Scientist: The target is a secreted glycoprotein from Haloferacales: MNRRELLQLTGVSLGFIATGCVGIDPPQDTDSDSDQSENSTPGLDANTETTQTPDPDQSETPSFAEINAEARQTLDPDHSIQIKNELSDPVNVRATVTRETTGETVHNQTYTLQPDATVMAYNTRQANPDSIEEFNVSVTANGSTDSFLVETDQCMGDVIAQVTESEGIDMVYSIC

The starting minibinder is: PPMTLTILNPNMAEIRADAQRIPEVKEALAQLPEEIRLRLPKSIERFIELLEKARAMGKPELRVIMPMPPPPQ

In silico complex, binder last:
């Protein structure tokens, strides 16, 4: 599968803002959604059971929206922080984790990573297994630093920090 | 641009957004084609929350990977 190249071809800036409102408002562009909006065609019209449950009284069949909303309010103490060296040389990397509300450092370690090596640097459960908490995660390598604020709920995924030549530190995470 | 959306593969999308231009990011999200807005889960509220936290931390950008909803069945 073409992981990176395909991504770039489809990632053209969708979010330009024509706040001048002027330059961009094709006339009633939205009415053109009637038939020529191929973007909305594939599968959107499926009227699947997922969008129109045959029985709207099925309260035990939660929607994706309900599942996600509950996940955002539900503790998941386990959020791993991994660091991968994508360089062709060894690198020294520092990972620092602090409690956002107090500034307390709960982790501050340096790792020597061989090319392509990955380390499991931390898991937020070690600092708080009992409640949803925000942690600042900071990774430094080769004079570059990047950071991210982790909230320990079921909606947020793990964090992966990638050490790369083109972007320095690239911290990536997932959400629902 | 205040934000970009990139399709990583059929099941995953990446959003990069300027944390210093949140009002413009919100406007851009509202202007996404409807089929894309409906496929990005109701995590848009969560994305905005994370974007505001990123701004509070002084970060210039927020980068999030989101699962794409499955196709209709």
């Amino acid at each position: 599968m073409n992981r990176r190249e395909l991504l770039q071809l489809t990632g053209v800036s969708l979010g330009f803002i024509a706040t001048g409102c002027v330059g961009i408002d094709p006339p009633q562009d939205t009415d053109s959604d009637s038939d020529q909006s191929e973007n909305s065609t594939p599968g959107l019209d499926a009227n699947t059971e997922t969008t129109q449950t045959p029985d709207p009284d099925q309260s035990e069949t939660p929607s994706f929206a309900e599942i996600n909303a509950e996940a955002r309010q539900t503790l998941d103490p386990d959020h791993s922080i991994q660091i991968k060296n994508e360089l062709s040389d060894p690198v020294n990397v520092r990972a620092t984790v602090t409690r956002e509300t107090t500034g307390e450092t709960v982790h501050n370690q340096t790792y020597t990573l061989q090319p392509d090596a990955t380390v499991m640097a931390y898991n937020t459960r070690q600092a708080n297994p009992d409640s949803i908490e925000e942690f600042n995660v900071s990774v430094t390598a080769n004079g570059s630093t990047d950071s991210f604020l982790v909230e320990t709920d079921q909606c947020m995924g793990d964090v992966i920090a990638q050490v790369t030549e083109s972007e320095g530190i690239d911290m990536v995470y997932s959400i629902c | 641009p205040p934000m970009t959306l990139t399709i990583l593969n059929p099941n995953m999308a990446e959003i990069r957004a300027d944390a210093q231009r949140i009002p413009e990011v919100k406007e851009a999200l509202a202007q996404l084609p409807e089929e894309i807005r409906l496929r990005l889960p109701k995590s848009i509220e969560r994305f905005i929350e994370l974007l505001e936290k990123a701004r509070a931390m002084g970060k210039p950008e927020l980068r999030v990977i989101m699962p794409m909803p499955p196709p209709p069945q």

Colleague: All structures and binding effects here are computed estimates, untested by experiment.

Scientist: If P10R were the only change to the starting binder, would binding remain the same?

Colleague: No, it is predicted to decrease. The mutation replaces a rigid loop proline with a flexible, positive arginine. Neither version has a reliable placement on the target, so contacts cannot explain the loss. The starting design remains our template, the best so far.

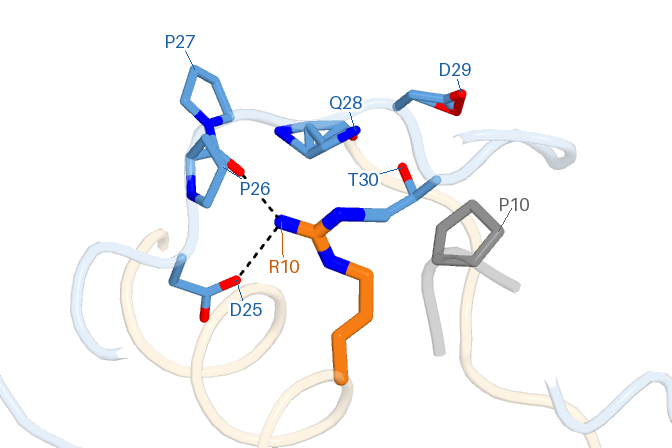
P10R with target residues Asp25 to Thr30, showing the old side chain in gray, the new one in orange and the target's residues in blue. Throughout, dashed lines are the polar contacts of just the one model drawn; some don't hold up in repeat predictions, and the text doesn't count them.

Scientist: Weaker or stronger: the binder with L5I/M57E?

Colleague: Weaker, by prediction. Leu5 in the binder's first strand becomes a differently branched isomer, and Met57 in its third helix becomes an acid. The binding position is still uncertain, and neither mutation can be blamed separately. Both are dropped.

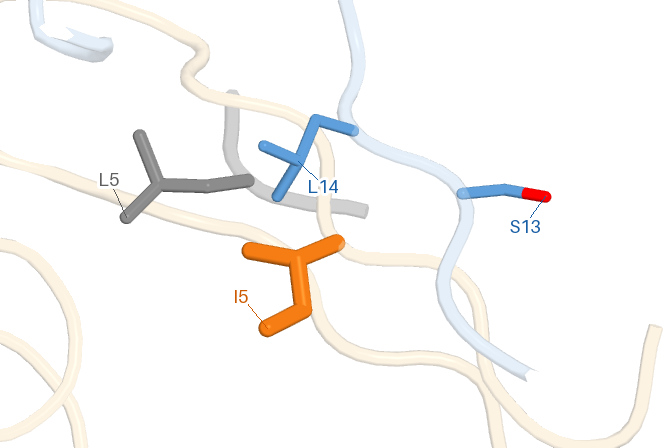
L5I with target residues Ser13 and Leu14.

Scientist: Would E35H hurt how this binder sticks to the target?

Colleague: No, it is predicted to help a great deal, and the binder now has a defined placement. Yet His35, in its second helix, makes no lasting contact with the target. Removing a negative charge might suit this acidic target, or the fold might benefit, but those are inferences. E35H enters the template.

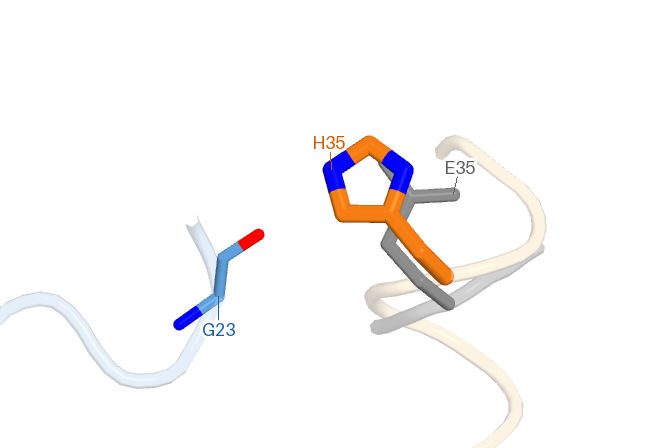
E35H with target residue Gly23.

Scientist: If P10R were the only difference from this new template, would binding stay the same?

Colleague: No, modelled binding falls sharply. The binder's Pro10 rests against target Val22, whereas with arginine the complex has no dependable arrangement. Proline may supply a useful nonpolar contact or hold the loop in shape. It stays.

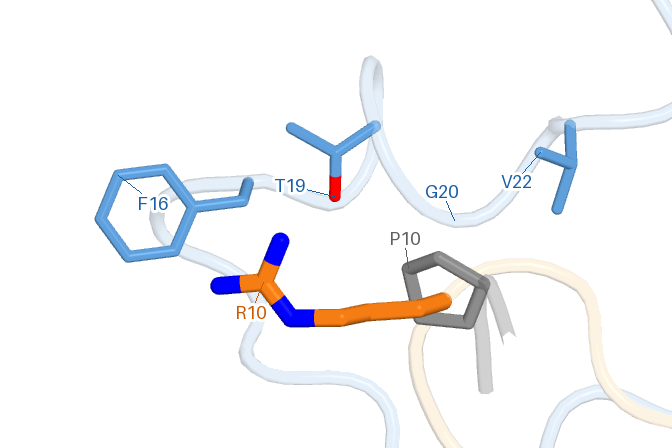
P10R with target residues Phe16, Thr19, Gly20 and Val22.

Scientist: Is the binder weaker or stronger with L8D?

Colleague: Much weaker in the prediction, so the template is unchanged. Leu8, in the binder's first strand, has no consistent target contact, yet aspartate leaves the docking uncertain. Aspartate is charged and a poor strand former, so it may disturb the binder's own structure.

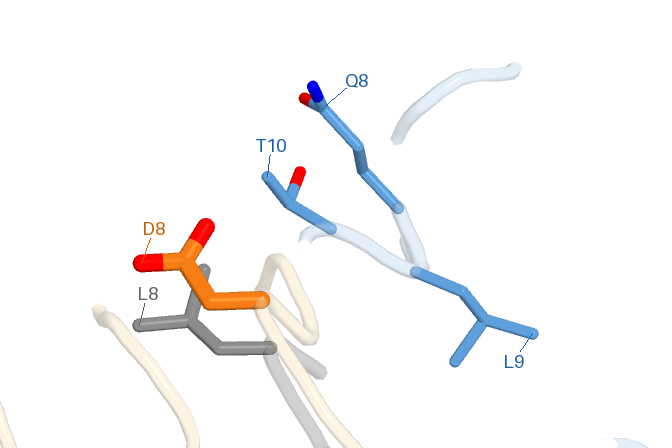
L8D with target residues Gln8, Leu9 and Thr10.

Scientist: Would K42F hurt binding?

Colleague: Yes, it's predicted to hurt badly. Lys42, in the binder's third helix, lies against target Ala65. Phenylalanine meets target Ile175 instead, and the binder shifts. Its Pro41 gains a backbone hydrogen bond to target Asn68 and contact with target Cys176, while its Met57 reaches target Ser147.

But binder Ser43 loses its hydrogen bond to the target's Cys176 backbone, binder Arg46 leaves target Ile175, and binder Glu49 loses its salt bridge to target Arg72. The new contacts apparently fail to make up for the old, and Lys42 stays.

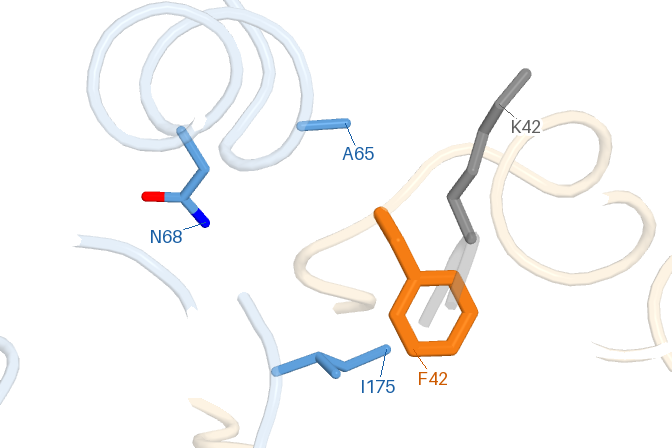
K42F with target residues Ala65, Asn68 and Ile175.

Scientist: With M57K alone, would binding remain the same?

Colleague: No, a large decrease is expected. The binder's Met57 nestles against target Phe148 and Leu149, while the lysine version cannot be placed reliably. A flexible, nonpolar side chain probably suits that oily patch better than a charged one. The template keeps methionine.

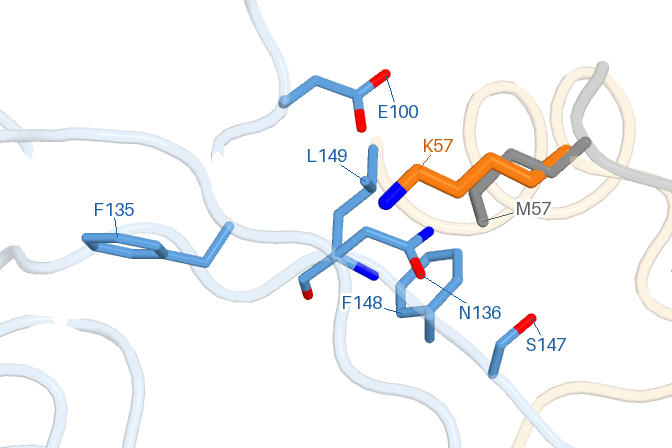
M57K with target residues including Ser147, Phe148 and Leu149.

Scientist: Weaker or stronger with P69Y?

Colleague: Stronger, as modelled. In this loop near the binder's end, both proline and tyrosine touch target Phe64. The binder repositions, gaining salt bridges from its Arg16 to target Glu167 and from its Arg46 to target Asp153, plus contact between its Met57 and target Ser147. Tyrosine's aromatic ring may be a better partner for phenylalanine, though the benefit could also come from those distant contacts. P69Y joins E35H in the template.

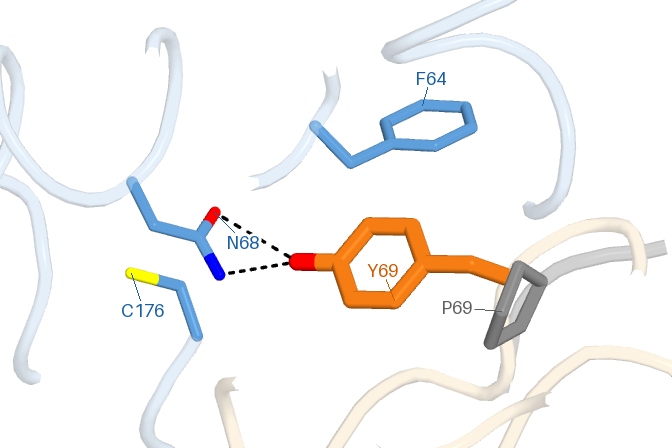
P69Y with target residues Phe64, Asn68 and Cys176.

Scientist: Would L8D/M57L loosen the binder's hold?

Colleague: Yes, that is the prediction. Binder Leu8 has no regular target partner, while Asp8 forms a salt bridge with target Arg4 in a shifted complex. Meanwhile, binder Leu57 touches only target Phe148, where methionine also reaches Ser147 and Leu149. Leucine is nonpolar but shorter and branched, so it may cover the patch less well. This round cannot separate the two effects, and neither mutation is kept.

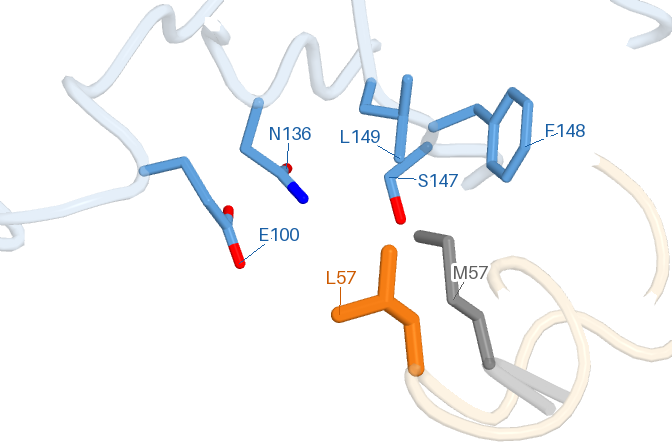
M57L with target residues including Ser147, Phe148 and Leu149.

Scientist: If K42F were the only change now that the template has Tyr69, would binding hold steady?

Colleague: No, computed binding drops steeply. Lysine's contacts with target Ala65 and Asn68 give way to phenylalanine against target Ile175. As the binder moves, its Leu8 meets target Ile17, and its Pro41 backbone bonds to target Asn68.

It loses the salt bridge from its Arg46 to target Asp153, the contact of its Leu50 with target Met156, and the backbone hydrogen bond between its Ile65 and target Ile175. The ring seems to draw the binder out of a better alignment, so the template stands.

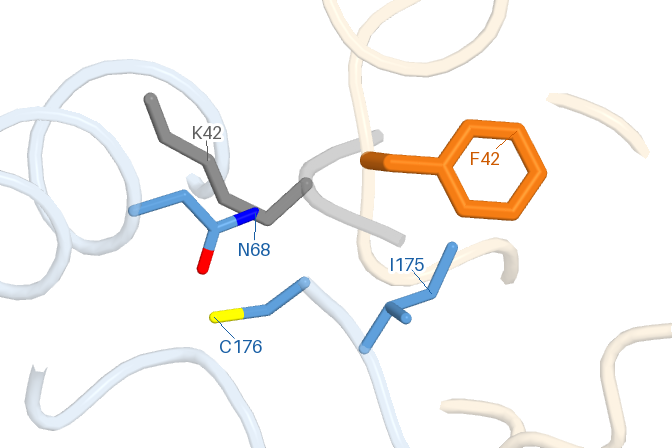
K42F with target residues Asn68, Ile175 and Cys176.

Scientist: Weaker or stronger: the current template with P10R?

Colleague: Far weaker, by prediction, and it is not kept. Here binder Pro10 has no persistent target contact, yet arginine still leaves the complex poorly defined. That makes loop shape a likelier explanation than the earlier contact with target Val22.

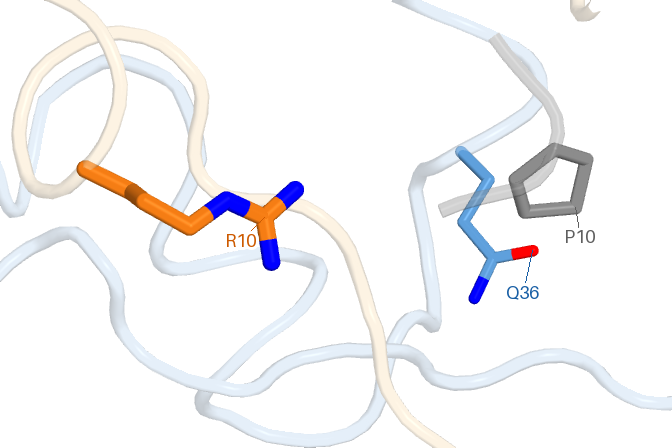
P10R with target residue Gln36.

Scientist: Would R46P hurt how the binder sticks?

Colleague: Yes, it's expected to hurt severely. Arg46, in the binder's third helix, forms salt bridges with target Glu151 and Asp153. It also lies against target Ile175 and Arg72, despite the latter's like charge. With proline, no convincing placement emerges. Proline cannot make those bridges and probably distorts the helix too, so Arg46 stays.

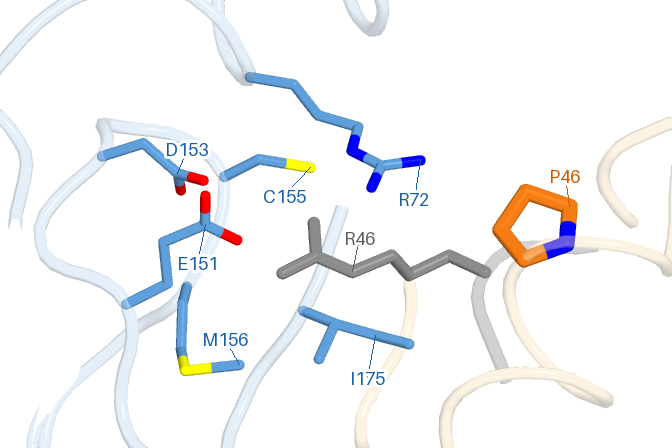
R46P with target residues including Arg72, Glu151, Asp153 and Ile175.

Scientist: Would binding be the same with just L8P?

Colleague: No, it is predicted to decrease greatly. Binder Leu8 has no stable target contact to lose, but the proline version's docking is unresolved. Proline lacks the backbone hydrogen used in strand pairing, so, like aspartate, it may undermine the fold. Leucine is retained.

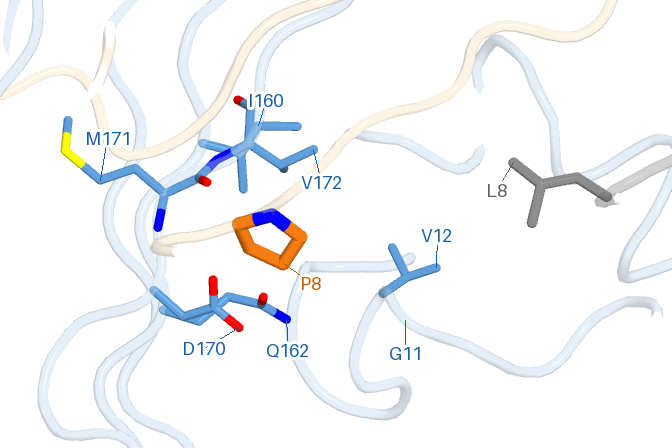
L8P with target residues including Gly11, Val12, Gln162 and Val172.

Scientist: Does R63Q make binding weaker or stronger?

Colleague: Much weaker, as computed. Arg63, in the binder's third strand, forms a salt bridge with target Asp170, hydrogen-bonds to target Gln162 and leans on target Val172. The glutamine version has no trustworthy placement. Glutamine can still form hydrogen bonds, which suggests that arginine's charge or reach matters. The template keeps Arg63.

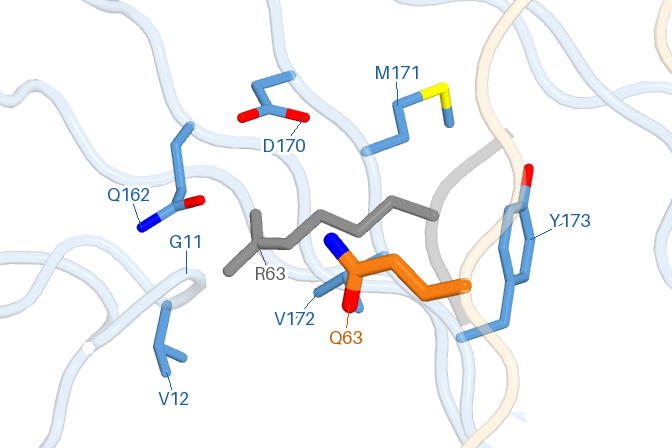
R63Q with target residues including Gln162, Asp170 and Val172.

Scientist: Would I7T/K42F hurt binding?

Colleague: Yes, a large loss is predicted. Neither isoleucine nor threonine at position 7, in the binder's first strand, engages the target consistently. Binder position 42 trades target Ala65 and Asn68 for Ile175 and Cys176.

The displaced binder again gains the bond from its Pro41 backbone to target Asn68. It loses salt bridges from its Arg16 and Arg46 to target Asp170 and Asp153, respectively, and its Leu50 leaves target Met156. This resembles K42F alone, making that mutation the likely cause. The pair is discarded.

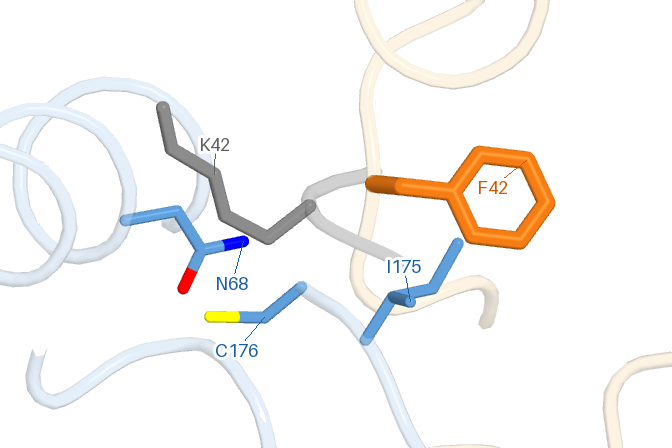
K42F with target residues Asn68, Ile175 and Cys176.

Scientist: If I7T/A13V were the only difference from the template, would binding remain the same?

Colleague: No, it is predicted to increase. The binder shifts, but neither its position 7 nor its position 13, in the second strand, holds a target contact before or after, so direct contacts don't explain the gain. Valine favors strands more than alanine does and might steady the fold, but neither mutation can take sole credit. Both enter the template.

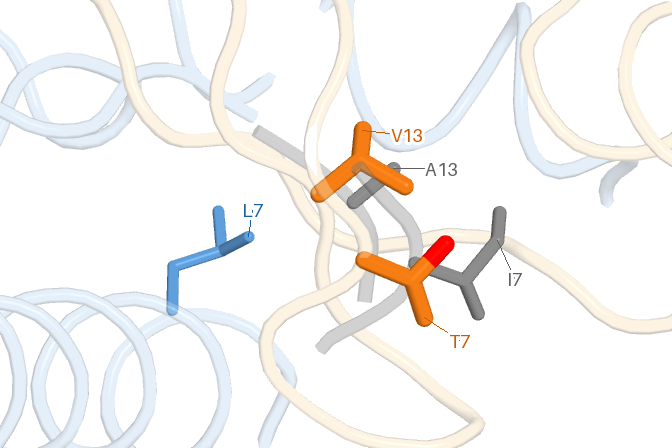
I7T/A13V with target residue Leu7.

Scientist: Which design is best overall?

Colleague: The one with I7T/A13V/E35H/P69Y. Its predicted binding is far better than the starting design's, and its interface is modelled with confidence. Its sequence is: PPMTLTTLNPNMVEIRADAQRIPEVKEALAQLPEHIRLRLPKSIERFIELLEKARAMGKPELRVIMPMYPPPQ

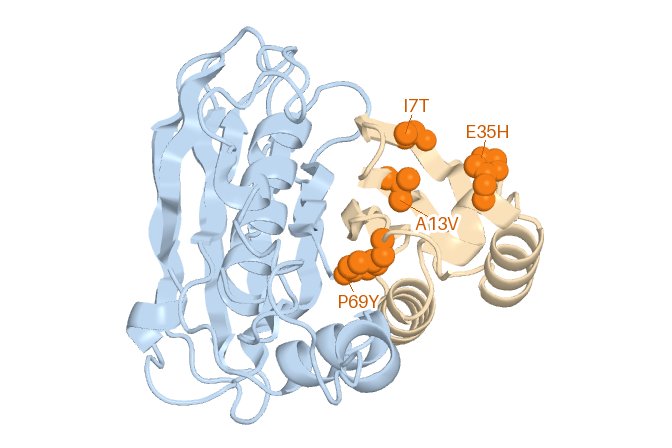
The whole final complex, with the target in pale blue, the binder in pale orange and the side chains of I7T/A13V/E35H/P69Y as orange spheres.

Scientist: What does this target want from a binder?

Colleague: The predictions favor long, positive side chains facing the target's acids. Binder Arg46 pairs with target Glu151 and Asp153, binder Arg63 with target Asp170, and binder Arg16 with target Glu167 and Asp170. Binder Lys53 and Lys59 bridge to target Glu134 and Asp146, respectively, while binder Glu49 complements target Arg72. Of these, only positions 46 and 63 are probed by mutation.

They also favor nonpolar cover around target Phe148, from binder Leu50, Ala54, Met57 and Leu62. The binder's third strand pairs through its Ile65 backbone with target Tyr173 and Ile175, and its Ser43 bonds to the backbone of target Cys176. Tyrosine suits binder position 69, where it meets target Phe64 and, in the final model, hydrogen-bonds to target Asn68.

On the binder, the predictions argue against phenylalanine at 42, a charge at 57, proline at 46 and glutamine at 63. They favor keeping Leu8 and Pro10, along with His35 and the Thr7 and Val13 pair. These residues make little steady contact with the target, so supporting the binder's own shape may matter alongside the chemistry of its interface.